# Changing a nanobody against an RNA polymerase alpha C-terminal domain protein

The target is a DNA-directed RNA polymerase subunit alpha C-terminal domain-containing protein from Caballeronia.

Target sequence: MTSEKRNYARPTRASLHLSKRVCTALDRAGLRTVDQIVTRSPRALLRSAGLGHRSVLEIEVALALFGLTLSSTEDEPNEQDR

Starting nanobody, numbered sequentially along the chain: EVQLAESGGGLVEPGGSLRLSCAASGRISSRYILGWGRQAPGKQRELVATINSEGVTSYVDSVKGRFTISRDNAKNTVYLQMNSLKPEDTAVYYCNAARGLFSGGRRNSWGQGTQVTVSS

Predicted starting complex, target first:
Amino acid sequence: MTSEKRNYARPTRASLHLSKRVCTALDRAGLRTVDQIVTRSPRALLRSAGLGHRSVLEIEVALALFGLTLSSTEDEPNEQDR
Amino acid sequence: EVQLAESGGGLVEPGGSLRLSCAASGRISSRYILGWGRQAPGKQRELVATINSEGVTSYVDSVKGRFTISRDNAKNTVYLQMNSLKPEDTAVYYCNAARGLFSGGRRNSWGQGTQVTVSS
């Protein structure tokens, strides 16, 4: 049984090393901290001006580096794996 | 569950290179983000590189430009090419597979680890 990784203090948004364009779009959306970003689903982020599919993927892999994910919603497709 | 098996660790001199491999058994859906973590003596395990099913990557600053994560979806395999190795890269390296859950949690799987030692 591997030990569950303990949550660290939240990284700064700067620690995610997101592109300038993505950071500008996040600023306009009022998402200046990691705590704010993780409250959004991928679908919700796509509704923001300046955030497309690639931007959302960039955010996802960067968050994953710190053991974090974007939020899920009941509107997201439910992928059933075995 | 997803089972992960690492290989490719070893002893190498500073400035050297190693390539780690991680074979996954079981189905890795496109929702999984794969990664490599490492645990140095006396420290907590930390992810250093992640990659999604579309090949988008992220790295911590300490390895950026020196390490490259890649994946072969057909073989269910993820790789870590480590160049310009430094003594501070010495650690047990672990393969990781993680996904978000509809319930809001995460599912994580870690391999058994492979030792990398960088020493003159």

Every structure and binding outcome described here was predicted by computation, and none was measured.

## 1. Val56 to Ile

Changing Val56 to Ile in CDR2 increased predicted affinity. Both side chains rested against the target's helical residues Leu57 and Val61, and isoleucine's extra carbon probably covered this hydrophobic surface more fully. The change entered the running best.

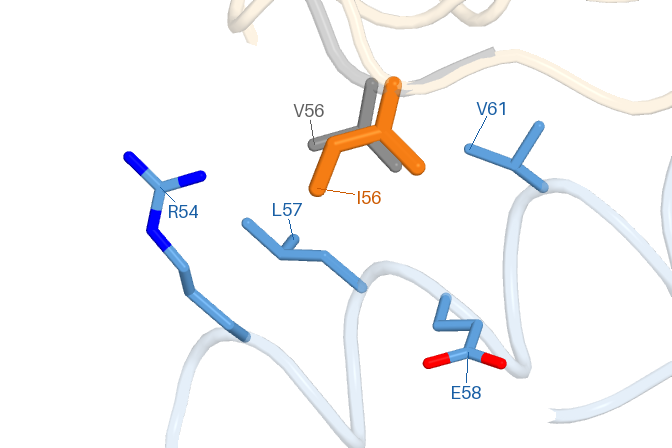
Val56 to Ile beside target Arg54, Leu57, Glu58 and Val61, with the old side chain gray, the new one orange and the target's residues blue. Dashes in these pictures mark polar contacts in a single prediction; the text goes by what most predictions agree on, which may be fewer bonds.

## 2. Ile33 to His

With Ile33 changed to His in CDR1, the nanobody was predicted to bind far worse. Isoleucine had lain against target Glu60 and Ala64, whereas the variant had no reliable docked structure. A polar ring may have fitted poorly where an aliphatic side chain met the helix. Ile33 stayed.

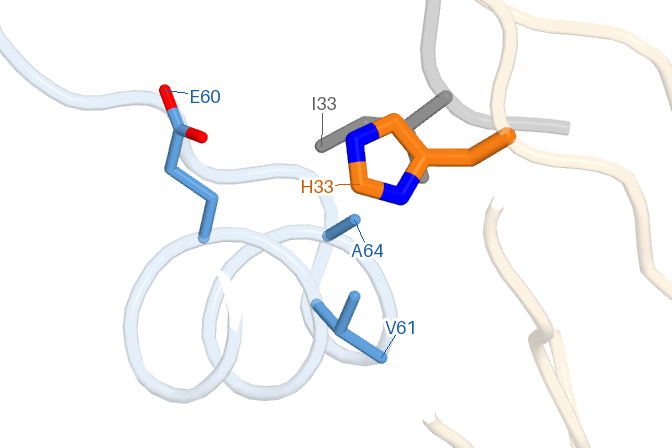
Ile33 to His, with target Glu60, Val61 and Ala64.

## 3. Leu101 to Gln

Leu101 to Gln, in CDR3, left predicted affinity about the same. Leucine had only grazed target Ser72, and glutamine found no lasting partner. The nanobody shifted, and its Arg106 lost contact with target Gly67. Leucine was retained, although its hydrophobicity seemed to matter little.

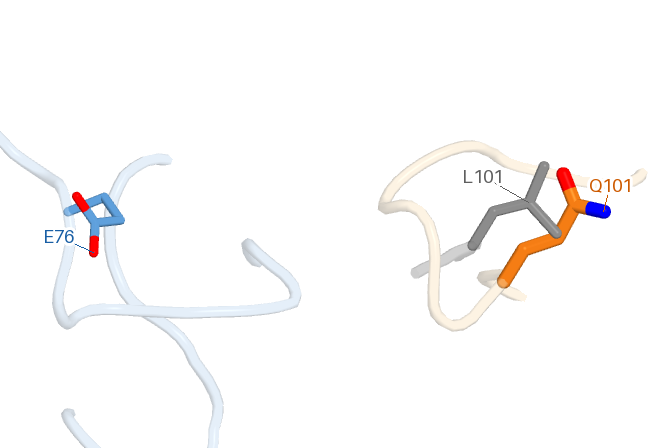
Leu101 to Gln, with target Glu76.

## 4. Gly104 to Ser

Changing Gly104 to Ser in CDR3 made no appreciable difference to predicted binding. The pose moved, but neither residue touched the target consistently, so the added hydroxyl apparently had little to offer. The running best was unchanged.

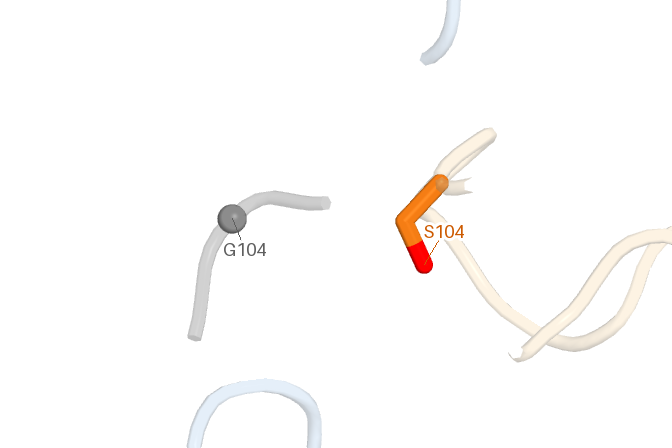
Gly104 to Ser, with the old binder laid onto the new pose and no target residue near enough to draw.

## 5. Ser58 to Ala

Ser58 to Ala, in CDR2, gave what was expected to be a stronger binder. Serine had touched target Val61 and Leu65; alanine touched Val61 and Ala62, and the nanobody's Ile33 now reached Val61 too. Burying a hydroxyl without a hydrogen-bond partner is costly, so a small nonpolar side chain probably suited this patch better. Ala58 joined Ile56 in the running best.

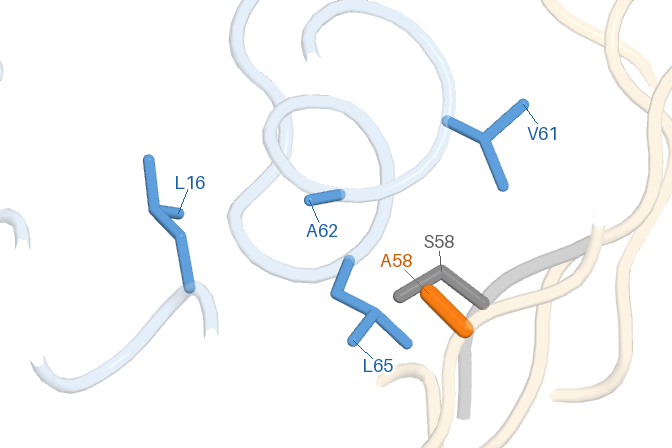
Ser58 to Ala, with target Leu16, Val61, Ala62 and Leu65.

## 6. Phe102 to Pro

Predicted affinity held roughly level when Phe102 in CDR3 became Pro. Phenylalanine's backbone had hydrogen-bonded to target Ser72, which proline merely brushed. In the shifted pose, the nanobody's Asp61 gained contact with target His17. Neither the aromatic ring nor that hydrogen bond appeared essential, but the change was not adopted.

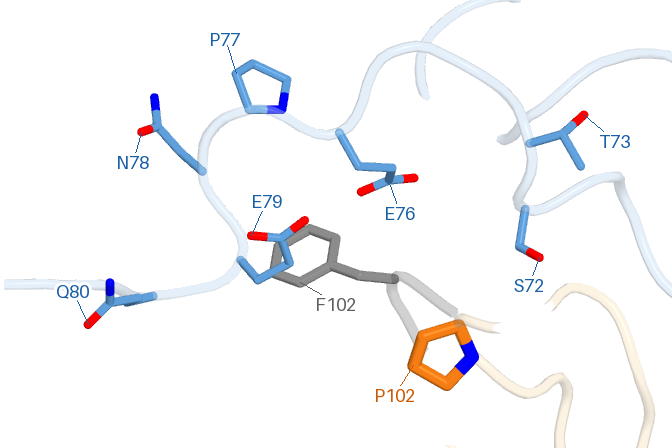
Phe102 to Pro, with target Ser72, Thr73 and the stretch from Glu76 to Gln80.

## 7. Leu101 to Gly

The Leu101 to Gly variant was predicted to bind worse than the running best. Leucine had no persistent target contact, while glycine formed a backbone hydrogen bond to target Ser72 in an altered pose. The contacts did not explain the loss. Since glutamine had been tolerated, glycine's extra flexibility may have made CDR3 harder to order. Leucine remained.

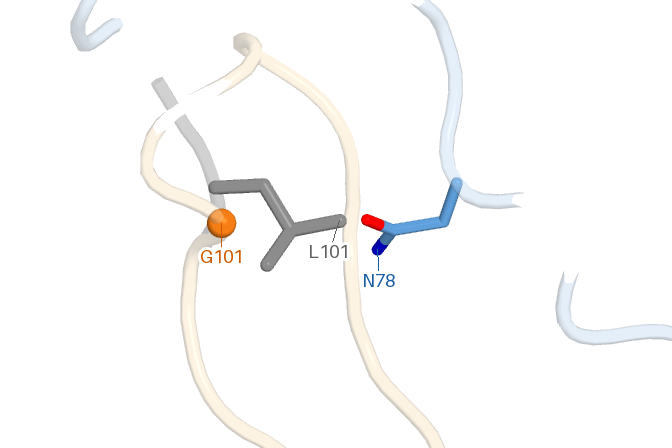
Leu101 to Gly, with target Asn78 and the old binder laid onto the new pose.

## 8. Arg107 to Ile

Predicted affinity decreased when Arg107 in CDR3 was changed to Ile. Arginine had leaned against the target's C-terminal Arg82 and hydrogen-bonded to its backbone. Isoleucine, shorter and unable to donate a side-chain hydrogen bond, kept neither interaction. The pose shifted and the nanobody's Phe102 settled against target Ser72, apparently without making up the loss. Arg107 was kept.

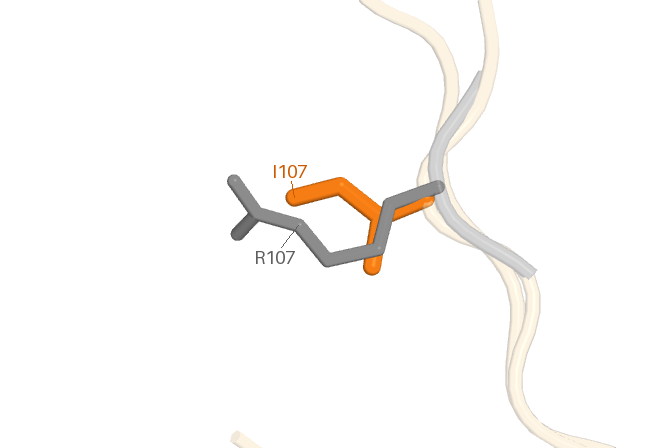
Arg107 to Ile, with the old binder laid onto the new pose and no target residue within drawing range.

## 9. Leu101 to Arg

Leu101 to Arg was predicted to bind about as well as the running best. Where leucine had lacked a regular partner, arginine lay against target Glu60 and formed a salt bridge with it. However, the pose changed: the nanobody's Glu54 lost its hydrogen bond to target His53, and its Arg106 left target Thr69. Gains and losses may have cancelled, and the change was dropped.

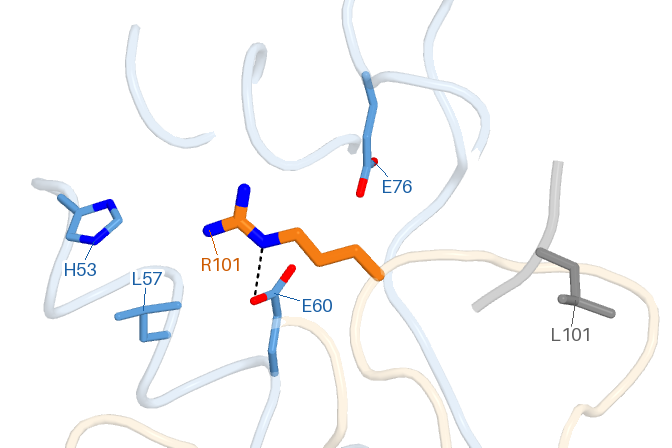
Leu101 to Arg, with target His53, Leu57, Glu60 and Glu76 and the old binder laid onto the new pose.

## 10. Phe102 to Ile

Changing Phe102 to Ile produced an expected weaker binder. The backbone hydrogen bond to target Ser72 gave way to contact with target Pro77, and the shifted nanobody brought Asp61 against target His17. Proline had given up the same bond without penalty, so that loss alone was an unlikely explanation. Phenylalanine stayed.

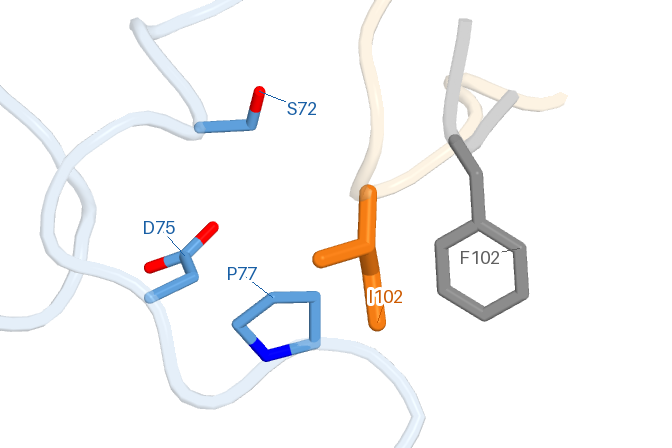
Phe102 to Ile, with target Ser72, Asp75 and Pro77 and the old binder laid onto the new pose.

## 11. Gly100 to Asp

Gly100 to Asp, in CDR3, had little effect on predicted affinity. Both residues only skimmed target Thr69. There was evidently room for a side chain, but the short carboxylate found no useful partner and was not carried forward.

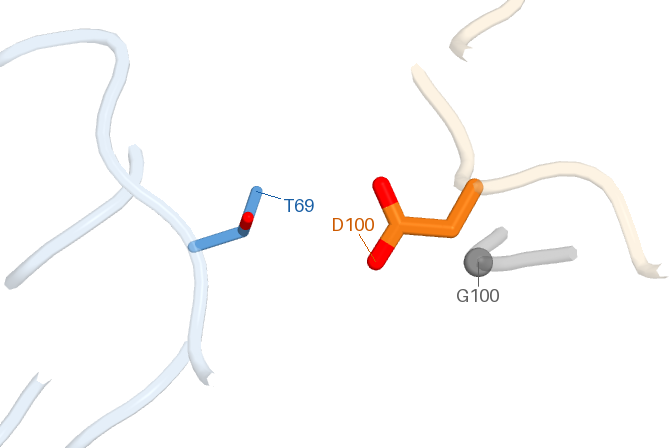
Gly100 to Asp, with target Thr69.

## 12. Ala58 to Phe

With Ala58 changed to Phe, predicted affinity decreased sharply. Alanine had nestled against target Val61 and Ala62, but the variant could not be placed on the target with confidence. The ring was probably too large for a site that favored alanine over serine, suggesting that size mattered as well as hydrophobicity. Ala58 remained.

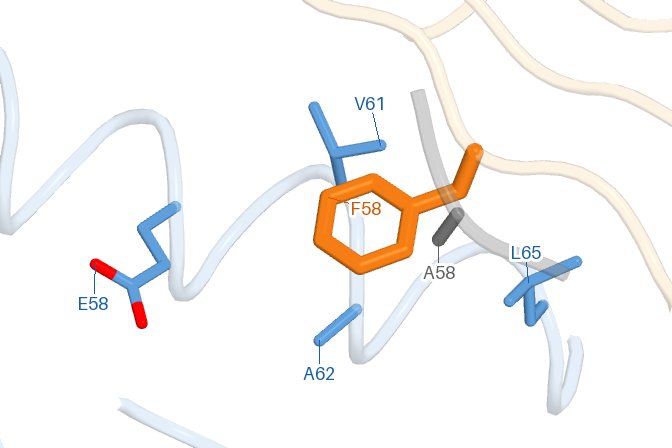
Ala58 to Phe, with target Glu58, Val61, Ala62 and Leu65.

## 13. Ser103 to His

The nanobody was predicted to bind worse after Ser103 in CDR3 became His. Serine had made no sustained contact, and histidine only glanced off target Ser72. The pose moved, adding contact between the nanobody's Asp61 and target His17. These contacts gave no clear cause, though the larger ring may have disturbed the loop. The change was discarded.

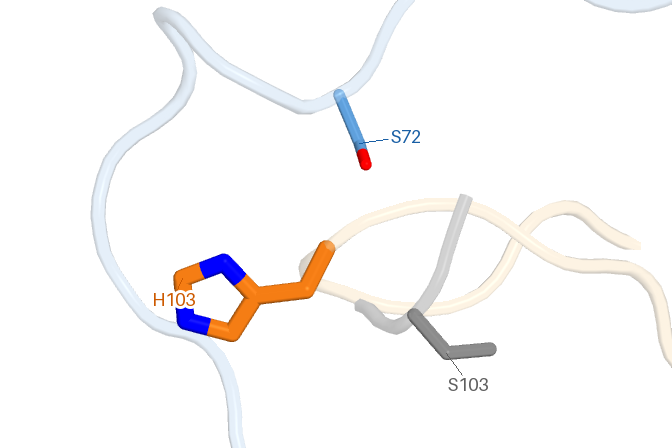
Ser103 to His, with target Ser72 and the old binder laid onto the new pose.

## 14. Phe102 to Val

Phe102 to Val lowered predicted affinity. The backbone hydrogen bond to target Ser72 was replaced by contacts with target Glu74 and Asp75, and the nanobody's Asp61 again met target His17. Valine and isoleucine both branch at the beta carbon, which might have disfavored a loop shape open to phenylalanine and proline. The running best kept Phe102.

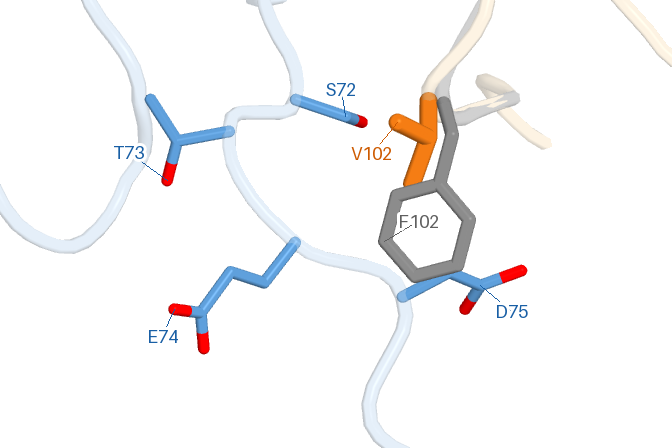
Phe102 to Val, with target Ser72, Thr73, Glu74 and Asp75 and the old binder laid onto the new pose.

## 15. Gly100 to Leu

The Gly100 to Leu variant was predicted to bind better. Glycine had scarcely reached target Thr69, whereas leucine packed against target Glu60, and the nanobody's Arg106 gained a hydrogen bond to the backbone of target Ala64. Glutamate's nonpolar carbons can support a hydrophobic neighbor, which may explain why leucine helped where aspartate had not. Leu100 was added to the running best.

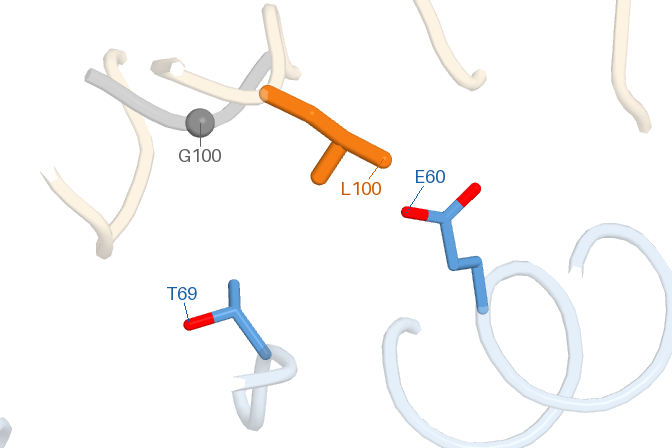
Gly100 to Leu, with target Glu60 and Thr69.

## 16. Asn52 to Asp

Changing Asn52 to Asp in CDR2 yielded what was expected to be a much weaker binder. Both residues touched target Val61, so the contacts alone did not account for the drop. Their shapes are nearly identical, pointing to charge as the likely cause: a carboxylate is costly to bury against valine, and target Glu58 and Glu60 may have repelled it. Asn52 was retained.

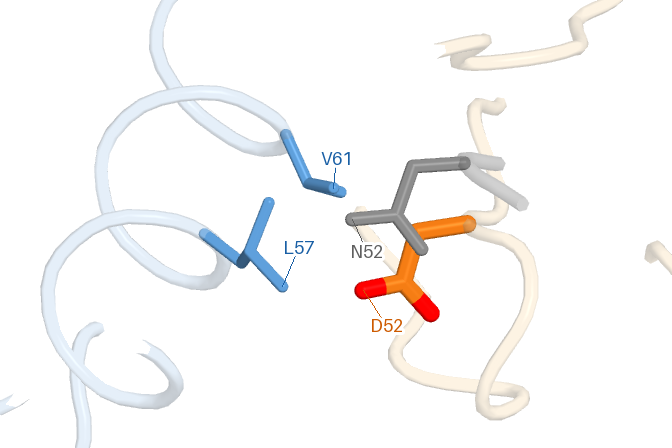
Asn52 to Asp, with target Leu57 and Val61.

## 17. Ser103 to Ala

Ser103 to Ala left predicted binding essentially unchanged. Serine now lightly touched target Ser72 and Asn78, and alanine brushed only Ser72. Taken with the histidine result, this suggested that small size mattered more than the hydroxyl. The change was not kept.

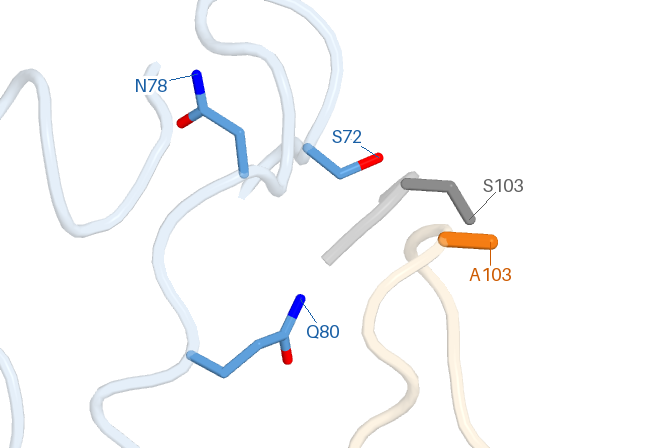
Ser103 to Ala, with target Ser72, Asn78 and Gln80.

## What the predictions favor

The best design overall carried Val56 to Ile, Ser58 to Ala and Gly100 to Leu. It had a confidently modelled interface and was predicted to bind far better than the starting nanobody.

Final sequence: EVQLAESGGGLVEPGGSLRLSCAASGRISSRYILGWGRQAPGKQRELVATINSEGITAYVDSVKGRFTISRDNAKNTVYLQMNSLKPEDTAVYYCNAARLLFSGGRRNSWGQGTQVTVSS

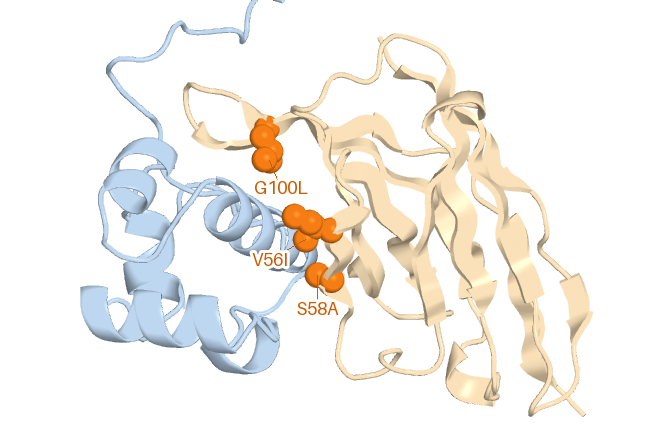
The whole final complex, with the target pale blue, the nanobody pale orange and the side chains that differ from the start as orange spheres.

The predictions favored close, uncharged packing on the target's helical face of Leu57, Val61, Ala62, Ala64 and Leu65. On the nanobody, that meant aliphatic Ile33 and Ile56, small nonpolar Ala58 and neutral Asn52, with Leu100 against neighboring target Glu60.

Other nanobody residues contributed contacts but were never varied. Leu47, Thr50 and Val60 covered target Leu65. Glu54 and Asp61 hydrogen-bonded to target His53 and His17, respectively, while Thr50 and Arg106 did so to the backbones of target Val61 and Ala64.

Toward the target's C-terminal loop region, the predictions favored keeping Arg107, a residue other than glycine at nanobody position 101, Phe or Pro over Ile or Val at 102, and a small residue at 103. New contacts made by positions 101 to 103 brought no predicted gain. The changes to avoid most were those against the helix: histidine at nanobody position 33, a negative charge at 52 and a bulky ring at 58.